The target was an N-acetyltransferase domain-containing protein.

Target sequence: MSSSAIIPLRQQPQRAEEIAHFLFQEWHQLDNWADPLEVAERLHQRNLPGSVGFTLLALSDSGELSGTASVIEYELSDNPARRYWLGEVFTLAEWRGQGIGSRLVNACIAHARQQGVAELWLYTPDRQALYRRLGWREVEQREVNGEWVSVMVRAL

Starting minibinder sequence: SNLYDVKDAVLEIMKEDSKKERKKIYHKIFNLLVENSKSIRPDKAQMLGLILRAARKKGKTKEQRQAYHQAFLNVLDIAIRENEERLREQ

A model of the two together, with the target as the first chain:
Amino acid sequence: MSSSAIIPLRQQPQRAEEIAHFLFQEWHQLDNWADPLEVAERLHQRNLPGSVGFTLLALSDSGELSGTASVIEYELSDNPARRYWLGEVFTLAEWRGQGIGSRLVNACIAHARQQGVAELWLYTPDRQALYRRLGWREVEQREVNGEWVSVMVRAL
Amino acid sequence: SNLYDVKDAVLEIMKEDSKKERKKIYHKIFNLLVENSKSIRPDKAQMLGLILRAARKKGKTKEQRQAYHQAFLNVLDIAIRENEERLREQ
Repeated sequence: MSSSAIIPLRQQPQRAEEIAHFLFQEWHQLDNWADPLEVAERLHQRNLPGSVGFTLLALSDSGELSGTASVIEYELSDNPARRYWLGEVFTLAEWRGQGIGSRLVNACIAHARQQGVAELWLYTPDRQALYRRLGWREVEQREVNGEWVSVMVRAL
Repeated sequence: SNLYDVKDAVLEIMKEDSKKERKKIYHKIFNLLVENSKSIRPDKAQMLGLILRAARKKGKTKEQRQAYHQAFLNVLDIAIRENEERLREQ
């Protein structure tokens, strides 16, 4: 089992700024990711003791960051029944096509299950087929950040 | 190593009176820290990130900002010395 390739951010908290940099580079056109210092602050807050939310890192054999994924409390907050969300799923371009994204998502599922999370929400404009293969089902479509997205849920 | 570039950017922000321009310089410092992160020991990198975020979030007055910027420089000077010692031993 290659669990050493995926670790919690709390084991390398100094990586939060690096993650924030890549999330900013990917999504800076969206308000929530337009300021890398605010992205970094959210990552650090999620990493505090007692948080059910968390961030995982994928690392190469040489220790290079290859991807990240997070479980976020109320990423969309308009429905209080939808508390925990998979989000900020990102594989760096040079590491794509190697199943790292799926491994990160599966690791988030396992970690969230261990924390007692009963179900995990997400929204996606274009990756519905991936998440269906990983056990999510679509619940609704709506607009988020100017994009039509599918809101999906998975029982844990 | 470009850690002196980080130091120069901090000295730049210490002279800047415009909030709009300070925001740009904070982003420059952030980017330079990330670009040079392999030259900084993990504990110092964590401290520098924390101080930078605190400076931006809590530095409401010029006096408060200068205190955060000076704290940042103090930690950065240690990181520079650690990196120079490491390079000398190679």

Nothing here was measured: the structures were computed, and each effect on binding was judged from how a structure prediction model rated the interface.

Trial 1 made the replacement N31F in the binder's second helix, and it was predicted to be helpful. Asn31 had only grazed the target's His21, whereas Phe31 lay against His21, Phe24 and Pro36. That patch of rings probably suited a nonpolar side chain better than a polar amide. The variant became the running best.

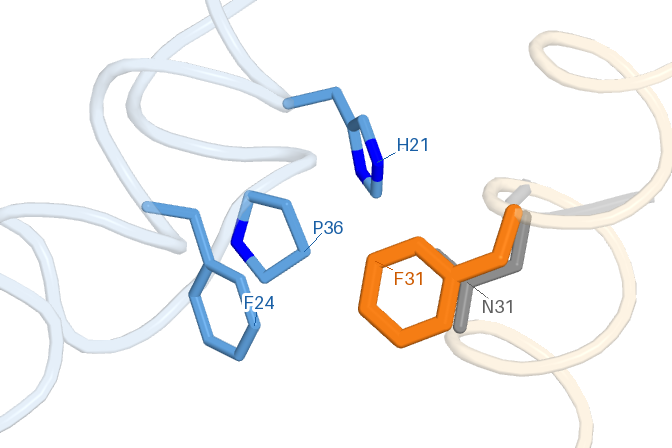
N31F beside target His21, Phe24 and Pro36, with the old side chain in gray, the new one in orange and the target's residues in blue. In every panel, a dashed line is a polar contact in that particular model; the description keeps to bonds found in a majority of the models.

Trial 2 combined K23N and V34Y, both in helix 2, and the pair was predicted to be very harmful. In the running best, binder Lys23 just brushed target Asp35, while binder Val34 sat against target Glu17, Glu18 and His21. The variant could not be placed on the target with confidence, so its contacts were unknown. Tyrosine may have been too large for the valine's space, but the effects of the two replacements could not be separated. Neither was kept.

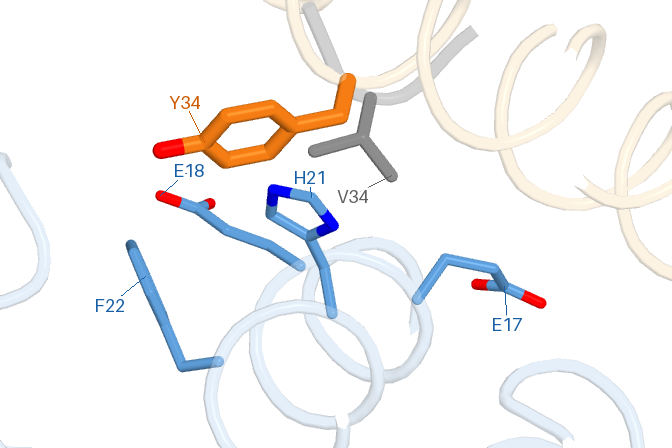
V34Y, overlaid on the earlier design's pose, with target Glu17, Glu18, His21 and Phe22.

In trial 3, F30Y in helix 2 and R56H in helix 3 were together predicted to be strongly harmful. Binder Tyr30 kept the phenylalanine's contacts with target Glu17, His21, Pro36 and Leu37, and added hydrogen bonds to the backbone of Glu17 and His21. Binder His56 still touched target Leu37, but made a hydrogen bond to Asp35 where arginine had made a salt bridge. Binder Val34 also lost touch with target Glu18. Burying a hydroxyl, shortening the side chain at 56, or both could have been responsible, and the pair was dropped.

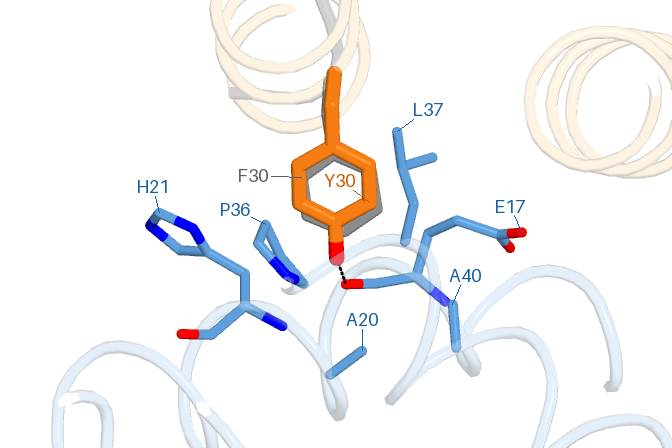
F30Y among target Glu17, Ala20, His21, Pro36, Leu37 and Ala40.

Trial 4 paired K23N with V34M, a combination predicted to be very harmful. As in trial 2, no reliable bound arrangement emerged to show what became of binder Val34's contacts with target Glu17, Glu18 and His21. Both trials put a larger residue at 34, which suggested crowding, but both also carried K23N, which removed a positive charge near target Asp35. Either explanation remained possible, and the running best was unchanged.

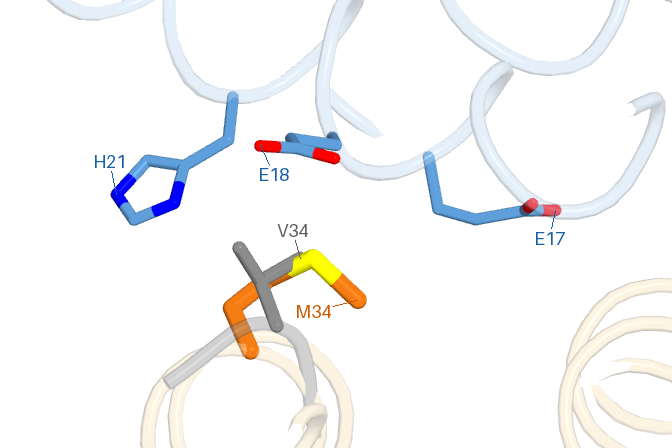
V34M next to target Glu17, Glu18 and His21.

The replacement in trial 5, P42G in helix 3, was predicted to be harmful. Binder Pro42 had rested on target Gln14, which glycine hardly reached. Losing the side chain probably cost useful packing, and glycine's flexibility may also have loosened this end of the helix. Proline stayed.

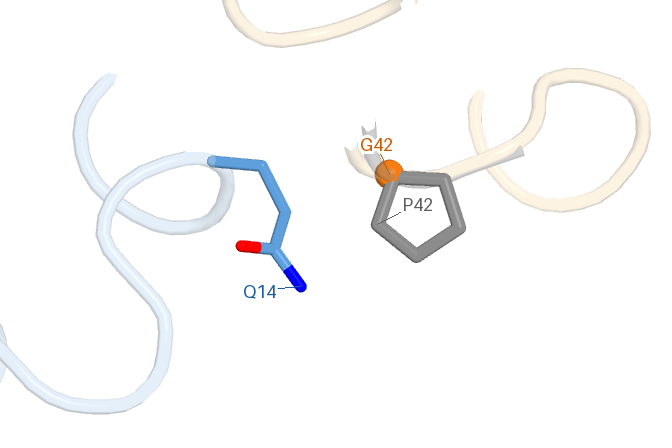
P42G with target Gln14.

Trial 6 introduced G49H in helix 3 and was predicted to be harmless, though no improvement. Binder His49 leaned on target Glu17, which the glycine had scarcely touched, and binder Arg53 picked up a contact with target Leu37. In exchange, the binder lost the contacts of Val34 with target Glu18 and Pro42 with target Gln14, along with a salt bridge from Lys38 to target Glu64. The gains and losses may have cancelled, and Gly49 was retained.

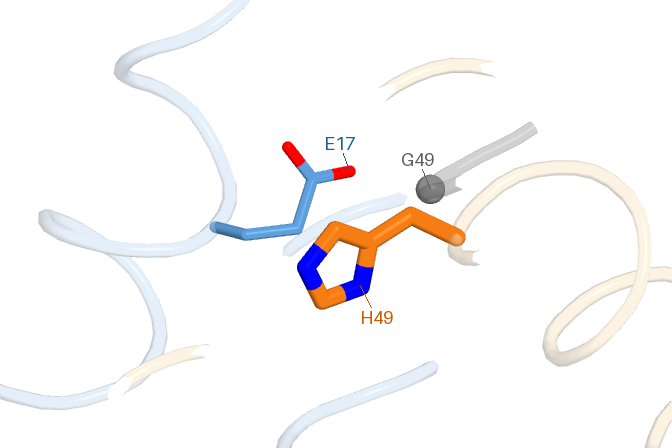
G49H beside target Glu17.

For trial 7, the replacement R56K was predicted to be neutral. Like arginine, binder Lys56 formed a salt bridge with target Asp35 and lay against Leu37. Both side chains carry a positive charge on a flexible hydrocarbon stem, which presumably made them interchangeable here. The replacement was not adopted.

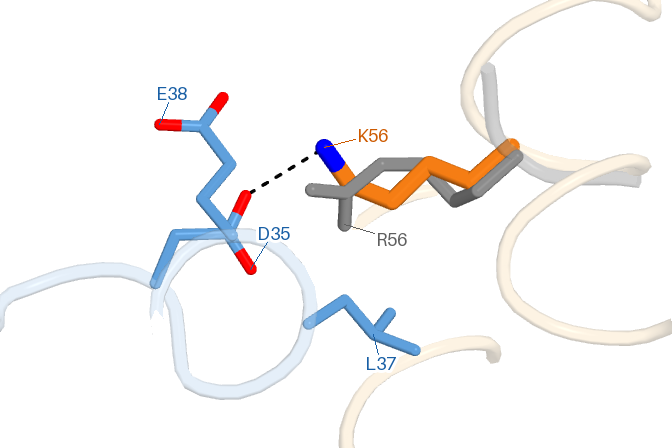
R56K near target Asp35, Leu37 and Glu38.

Trial 8 made R56Y at the same position, and it was predicted to be very helpful. Binder Tyr56 traded the salt bridge with target Asp35 for a hydrogen bond, and packed against both Asp35 and Leu37. Elsewhere, binder Phe30 gained contact with target Ala20, binder Gln46 with target Gln14, and binder Lys57 with target Glu41. A broad, rigid ring with a polar tip seemed to serve this spot better than a charge, since it could cover the leucine and still bond to the aspartate. The running best now carried N31F and R56Y.

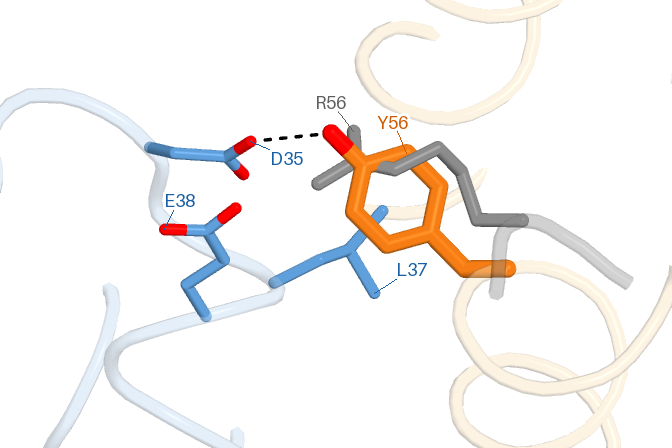
R56Y near target Asp35, Leu37 and Glu38.

In trial 9, Y56G was predicted to be severely harmful. Binder Gly56 made no lasting contact with the target, so the hydrogen bond to Asp35 and the packing against Asp35 and Leu37 disappeared. The contacts of binder Phe30 with target Ala20 and binder Lys57 with target Glu41 were reduced as well, each losing its packing. This pointed to Tyr56 as an anchor, although glycine's low helix propensity may have added to the loss. Tyrosine stayed.

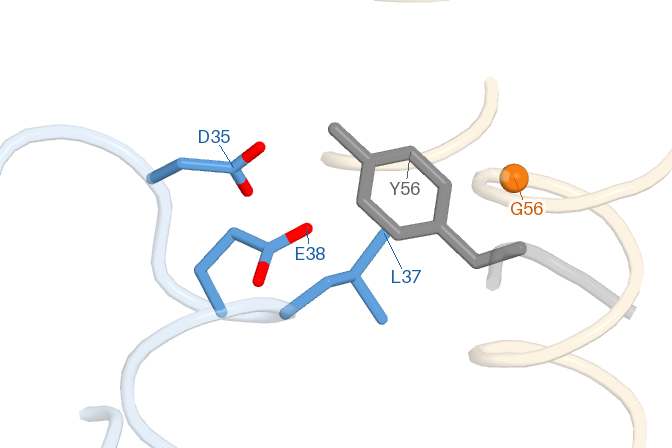
Y56G with target Asp35, Leu37 and Glu38.

Trial 10 tested F30Y alone, and the prediction was that it was harmful. Binder Tyr30 again formed hydrogen bonds to the backbone of target Glu17 and His21 and kept most of the phenylalanine's packing, but it no longer touched Ala20. New contacts from binder His27 to target Leu37 and from binder Leu50 to target His44 did not make up the difference. Fitting a hydroxyl into this site, away from water, likely cost more than its hydrogen bonds returned. Phe30 was kept.

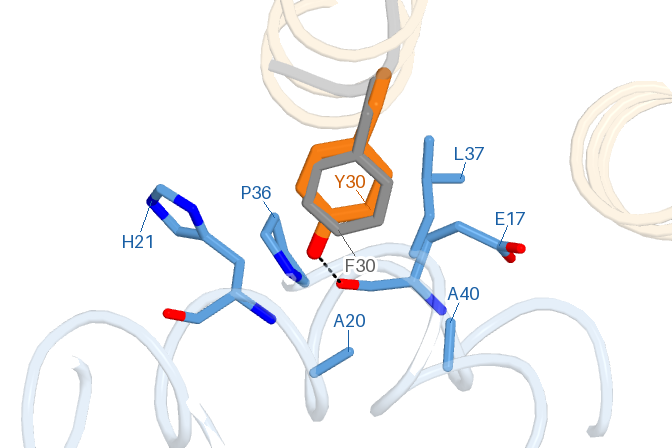
F30Y surrounded by target Glu17, Ala20, His21, Pro36, Leu37 and Ala40.

Y56H, the replacement in trial 11, was predicted to be harmful. Binder His56 preserved the hydrogen bond to target Asp35 and the contact with Leu37, but did not pack against Asp35 as tyrosine had. Binder Lys57 also lost its packing and salt bridge with target Glu41. A ring and a hydrogen bond were apparently not enough without tyrosine's greater reach and surface, and the variant was set aside.

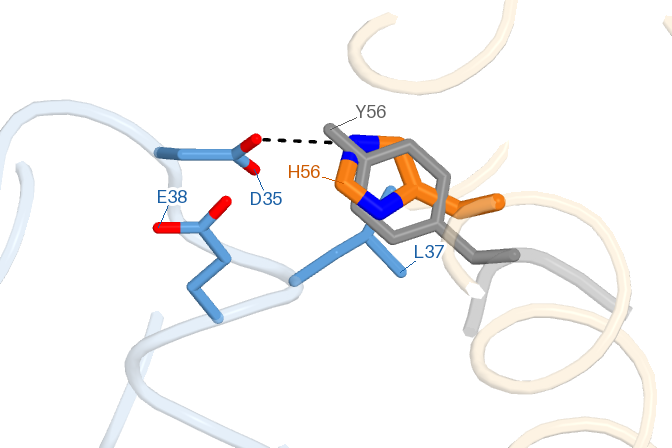
Y56H beside target Asp35, Leu37 and Glu38.

Trial 12 made F31A, which was predicted to be harmless. Binder Ala31 only skimmed target His21, giving up the ring's packing against His21, Phe24 and Pro36. Binder Phe30 exchanged target Ala20 for Ala40, and binder Lys57 stopped packing against target Glu41. The contacts did not explain why so little changed. Possibly the gain in trial 1 owed more to removing asparagine than to adding a ring, or the ring mattered less once Tyr56 was present. The running best kept Phe31.

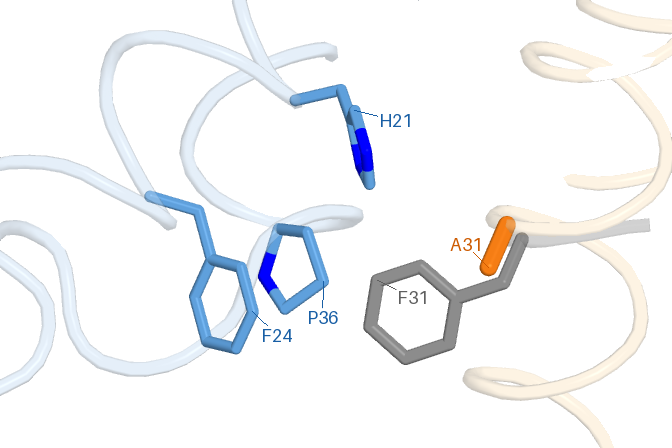
F31A with target His21, Phe24 and Pro36.

In trial 13, the helix 2 replacement K23W was predicted to be harmful. Binder Trp23, like the lysine, made only glancing contact with target Asp35. Further off, binder Lys57 switched from target Glu41 to Glu38, binder His27 gained target Leu37, and binder Phe30 lost target Ala20. These shifts gave no clear cause, though a positive charge near an acidic residue may have been worth more than a large ring with little to rest on. Lys23 remained.

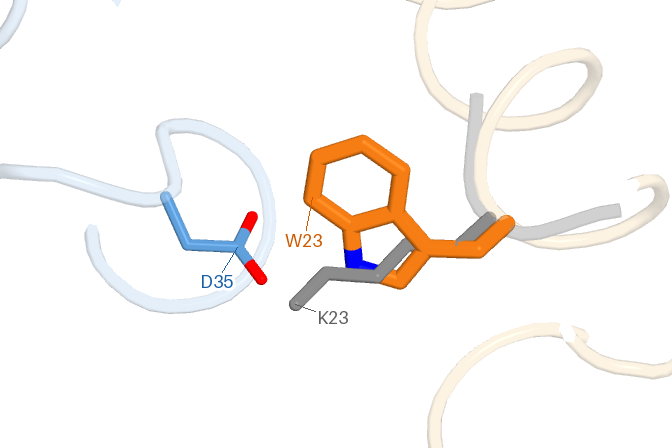
K23W next to target Asp35.

Trial 14 brought together A45M and R53I in helix 3, and the pair was predicted to be helpful. Binder Met45 stretched across target Gln14 and Glu17, where alanine had hardly met Gln14. Binder Ile53 kept the arginine's packing against target Ala40 and Glu41, but gave up its contact with His44 and its salt bridges to Glu17 and Glu41. Meanwhile binder Leu50 settled against target His44, and binder Lys57 gained packing and a salt bridge with target Glu38. These additions may have outweighed the lost charge pairs, but neither replacement could be credited alone. Both entered the running best.

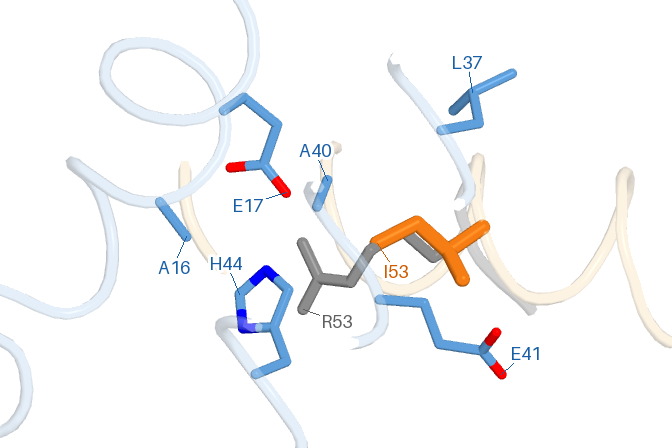
R53I among target Ala16, Glu17, Leu37, Ala40, Glu41 and His44.

Trial 15, Y26F in helix 2, was predicted to be neutral. Binder Phe26 rested against target Leu37, which the tyrosine had only brushed, while binder Val34 lost contact with target Glu18. The small nonpolar gain may have been offset by that loss, and the replacement was not carried forward.

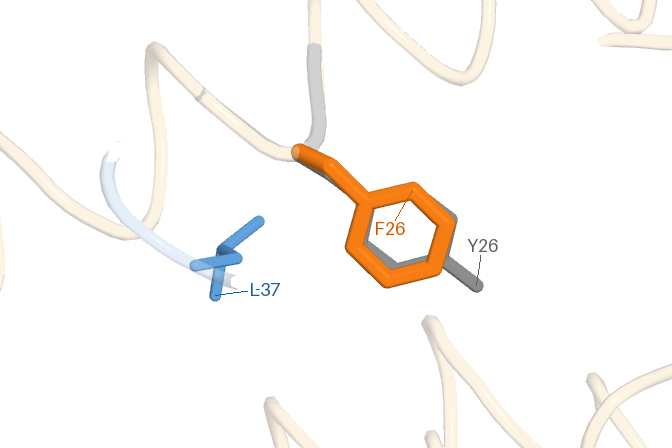
Y26F beside target Leu37.

With P42H, trial 16 produced a change predicted to be harmless. Binder His42 maintained proline's packing against target Gln14 and added a hydrogen bond to it. Set beside the glycine result, this suggested that the position benefited from a side chain touching Gln14 but did not require proline. The extra bond brought no evident gain, so Pro42 stayed.

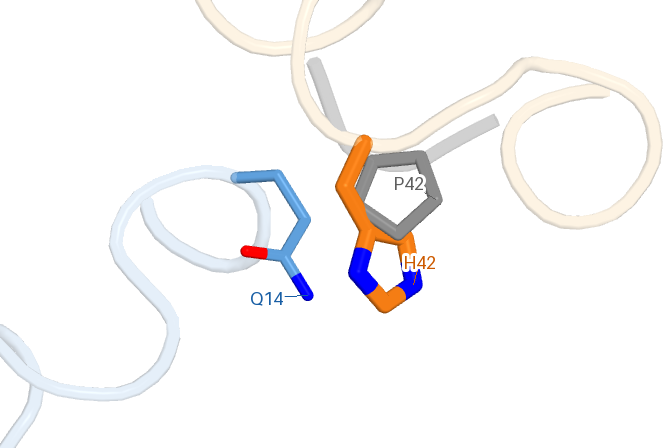
P42H with target Gln14.

Trial 17 joined F30E in helix 2 with K57M in helix 3, and together they were predicted to be harmful. Binder Glu30 still touched target Pro36 and Leu37, but lost Glu17 and His21 and brought a negative charge to an acidic surface. Binder Met57 lay against target Glu38 and Glu41 without the lysine's salt bridges. Binder Ile53 gained target His44, and binder Met45 lost target Glu17. Both replacements plausibly worsened the charge match, and their shares could not be separated. Neither was kept.

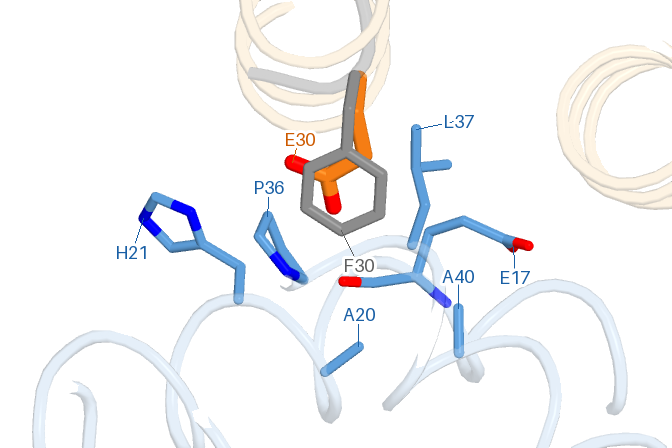
F30E among target Glu17, Ala20, His21, Pro36, Leu37 and Ala40.

In trial 18, P42D in helix 3 and N83H in helix 4 were jointly predicted to be harmless. Binder Asp42 packed against target Gln14 and hydrogen-bonded to it, much as histidine had, while binder position 83 had no persistent target contact with either side chain. Binder Val34 lost its contact with target Glu18. The result was consistent with a tolerant position 42, and the running best stood.

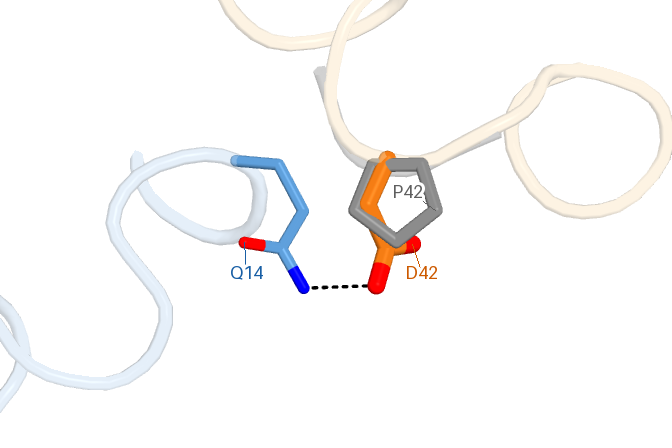
P42D next to target Gln14.

The best design overall came from trial 14 and carried N31F, A45M, R53I and R56Y. It was predicted to bind far better than the start, and its interface was modelled with confidence.

Final sequence: SNLYDVKDAVLEIMKEDSKKERKKIYHKIFFLLVENSKSIRPDKMQMLGLILIAAYKKGKTKEQRQAYHQAFLNVLDIAIRENEERLREQ

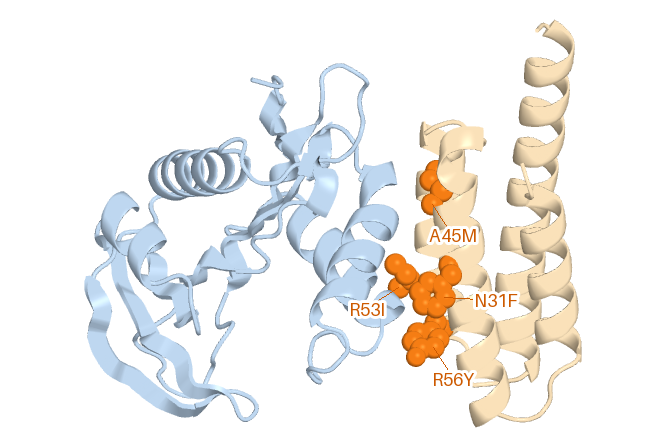
The whole final complex, with the target in pale blue, the binder in pale orange and the side chains that differ from the start as orange spheres.

Taken together, the predictions favored a binder whose helices 2 and 3 covered this acidic face with aromatic and aliphatic side chains, supported by well-placed polar groups. The clearest preferences were for tyrosine at binder position 56, spanning target Asp35 and Leu37, and phenylalanine at 30, amid target Glu17, His21, Pro36 and Leu37. Binder Met45 and Ile53 were favored as a pair. At 31, phenylalanine beat asparagine, although alanine later did about as well, and at 42 proline, histidine or aspartate could meet target Gln14. The best design also retained its own His27 against target Asp35 and Pro36, its Val34 against target Glu17, Glu18 and His21, and its Lys57 in salt bridges with target Glu38 and Glu41.

The predictions argued against glycine at binder positions 42 and 56, histidine in place of Tyr56, tyrosine at 30 and tryptophan at 23. Larger residues at 34 alongside K23N, and F30E alongside K57M, were disfavored but tested only as pairs. An added hydrogen bond was not by itself a sign of better predicted binding.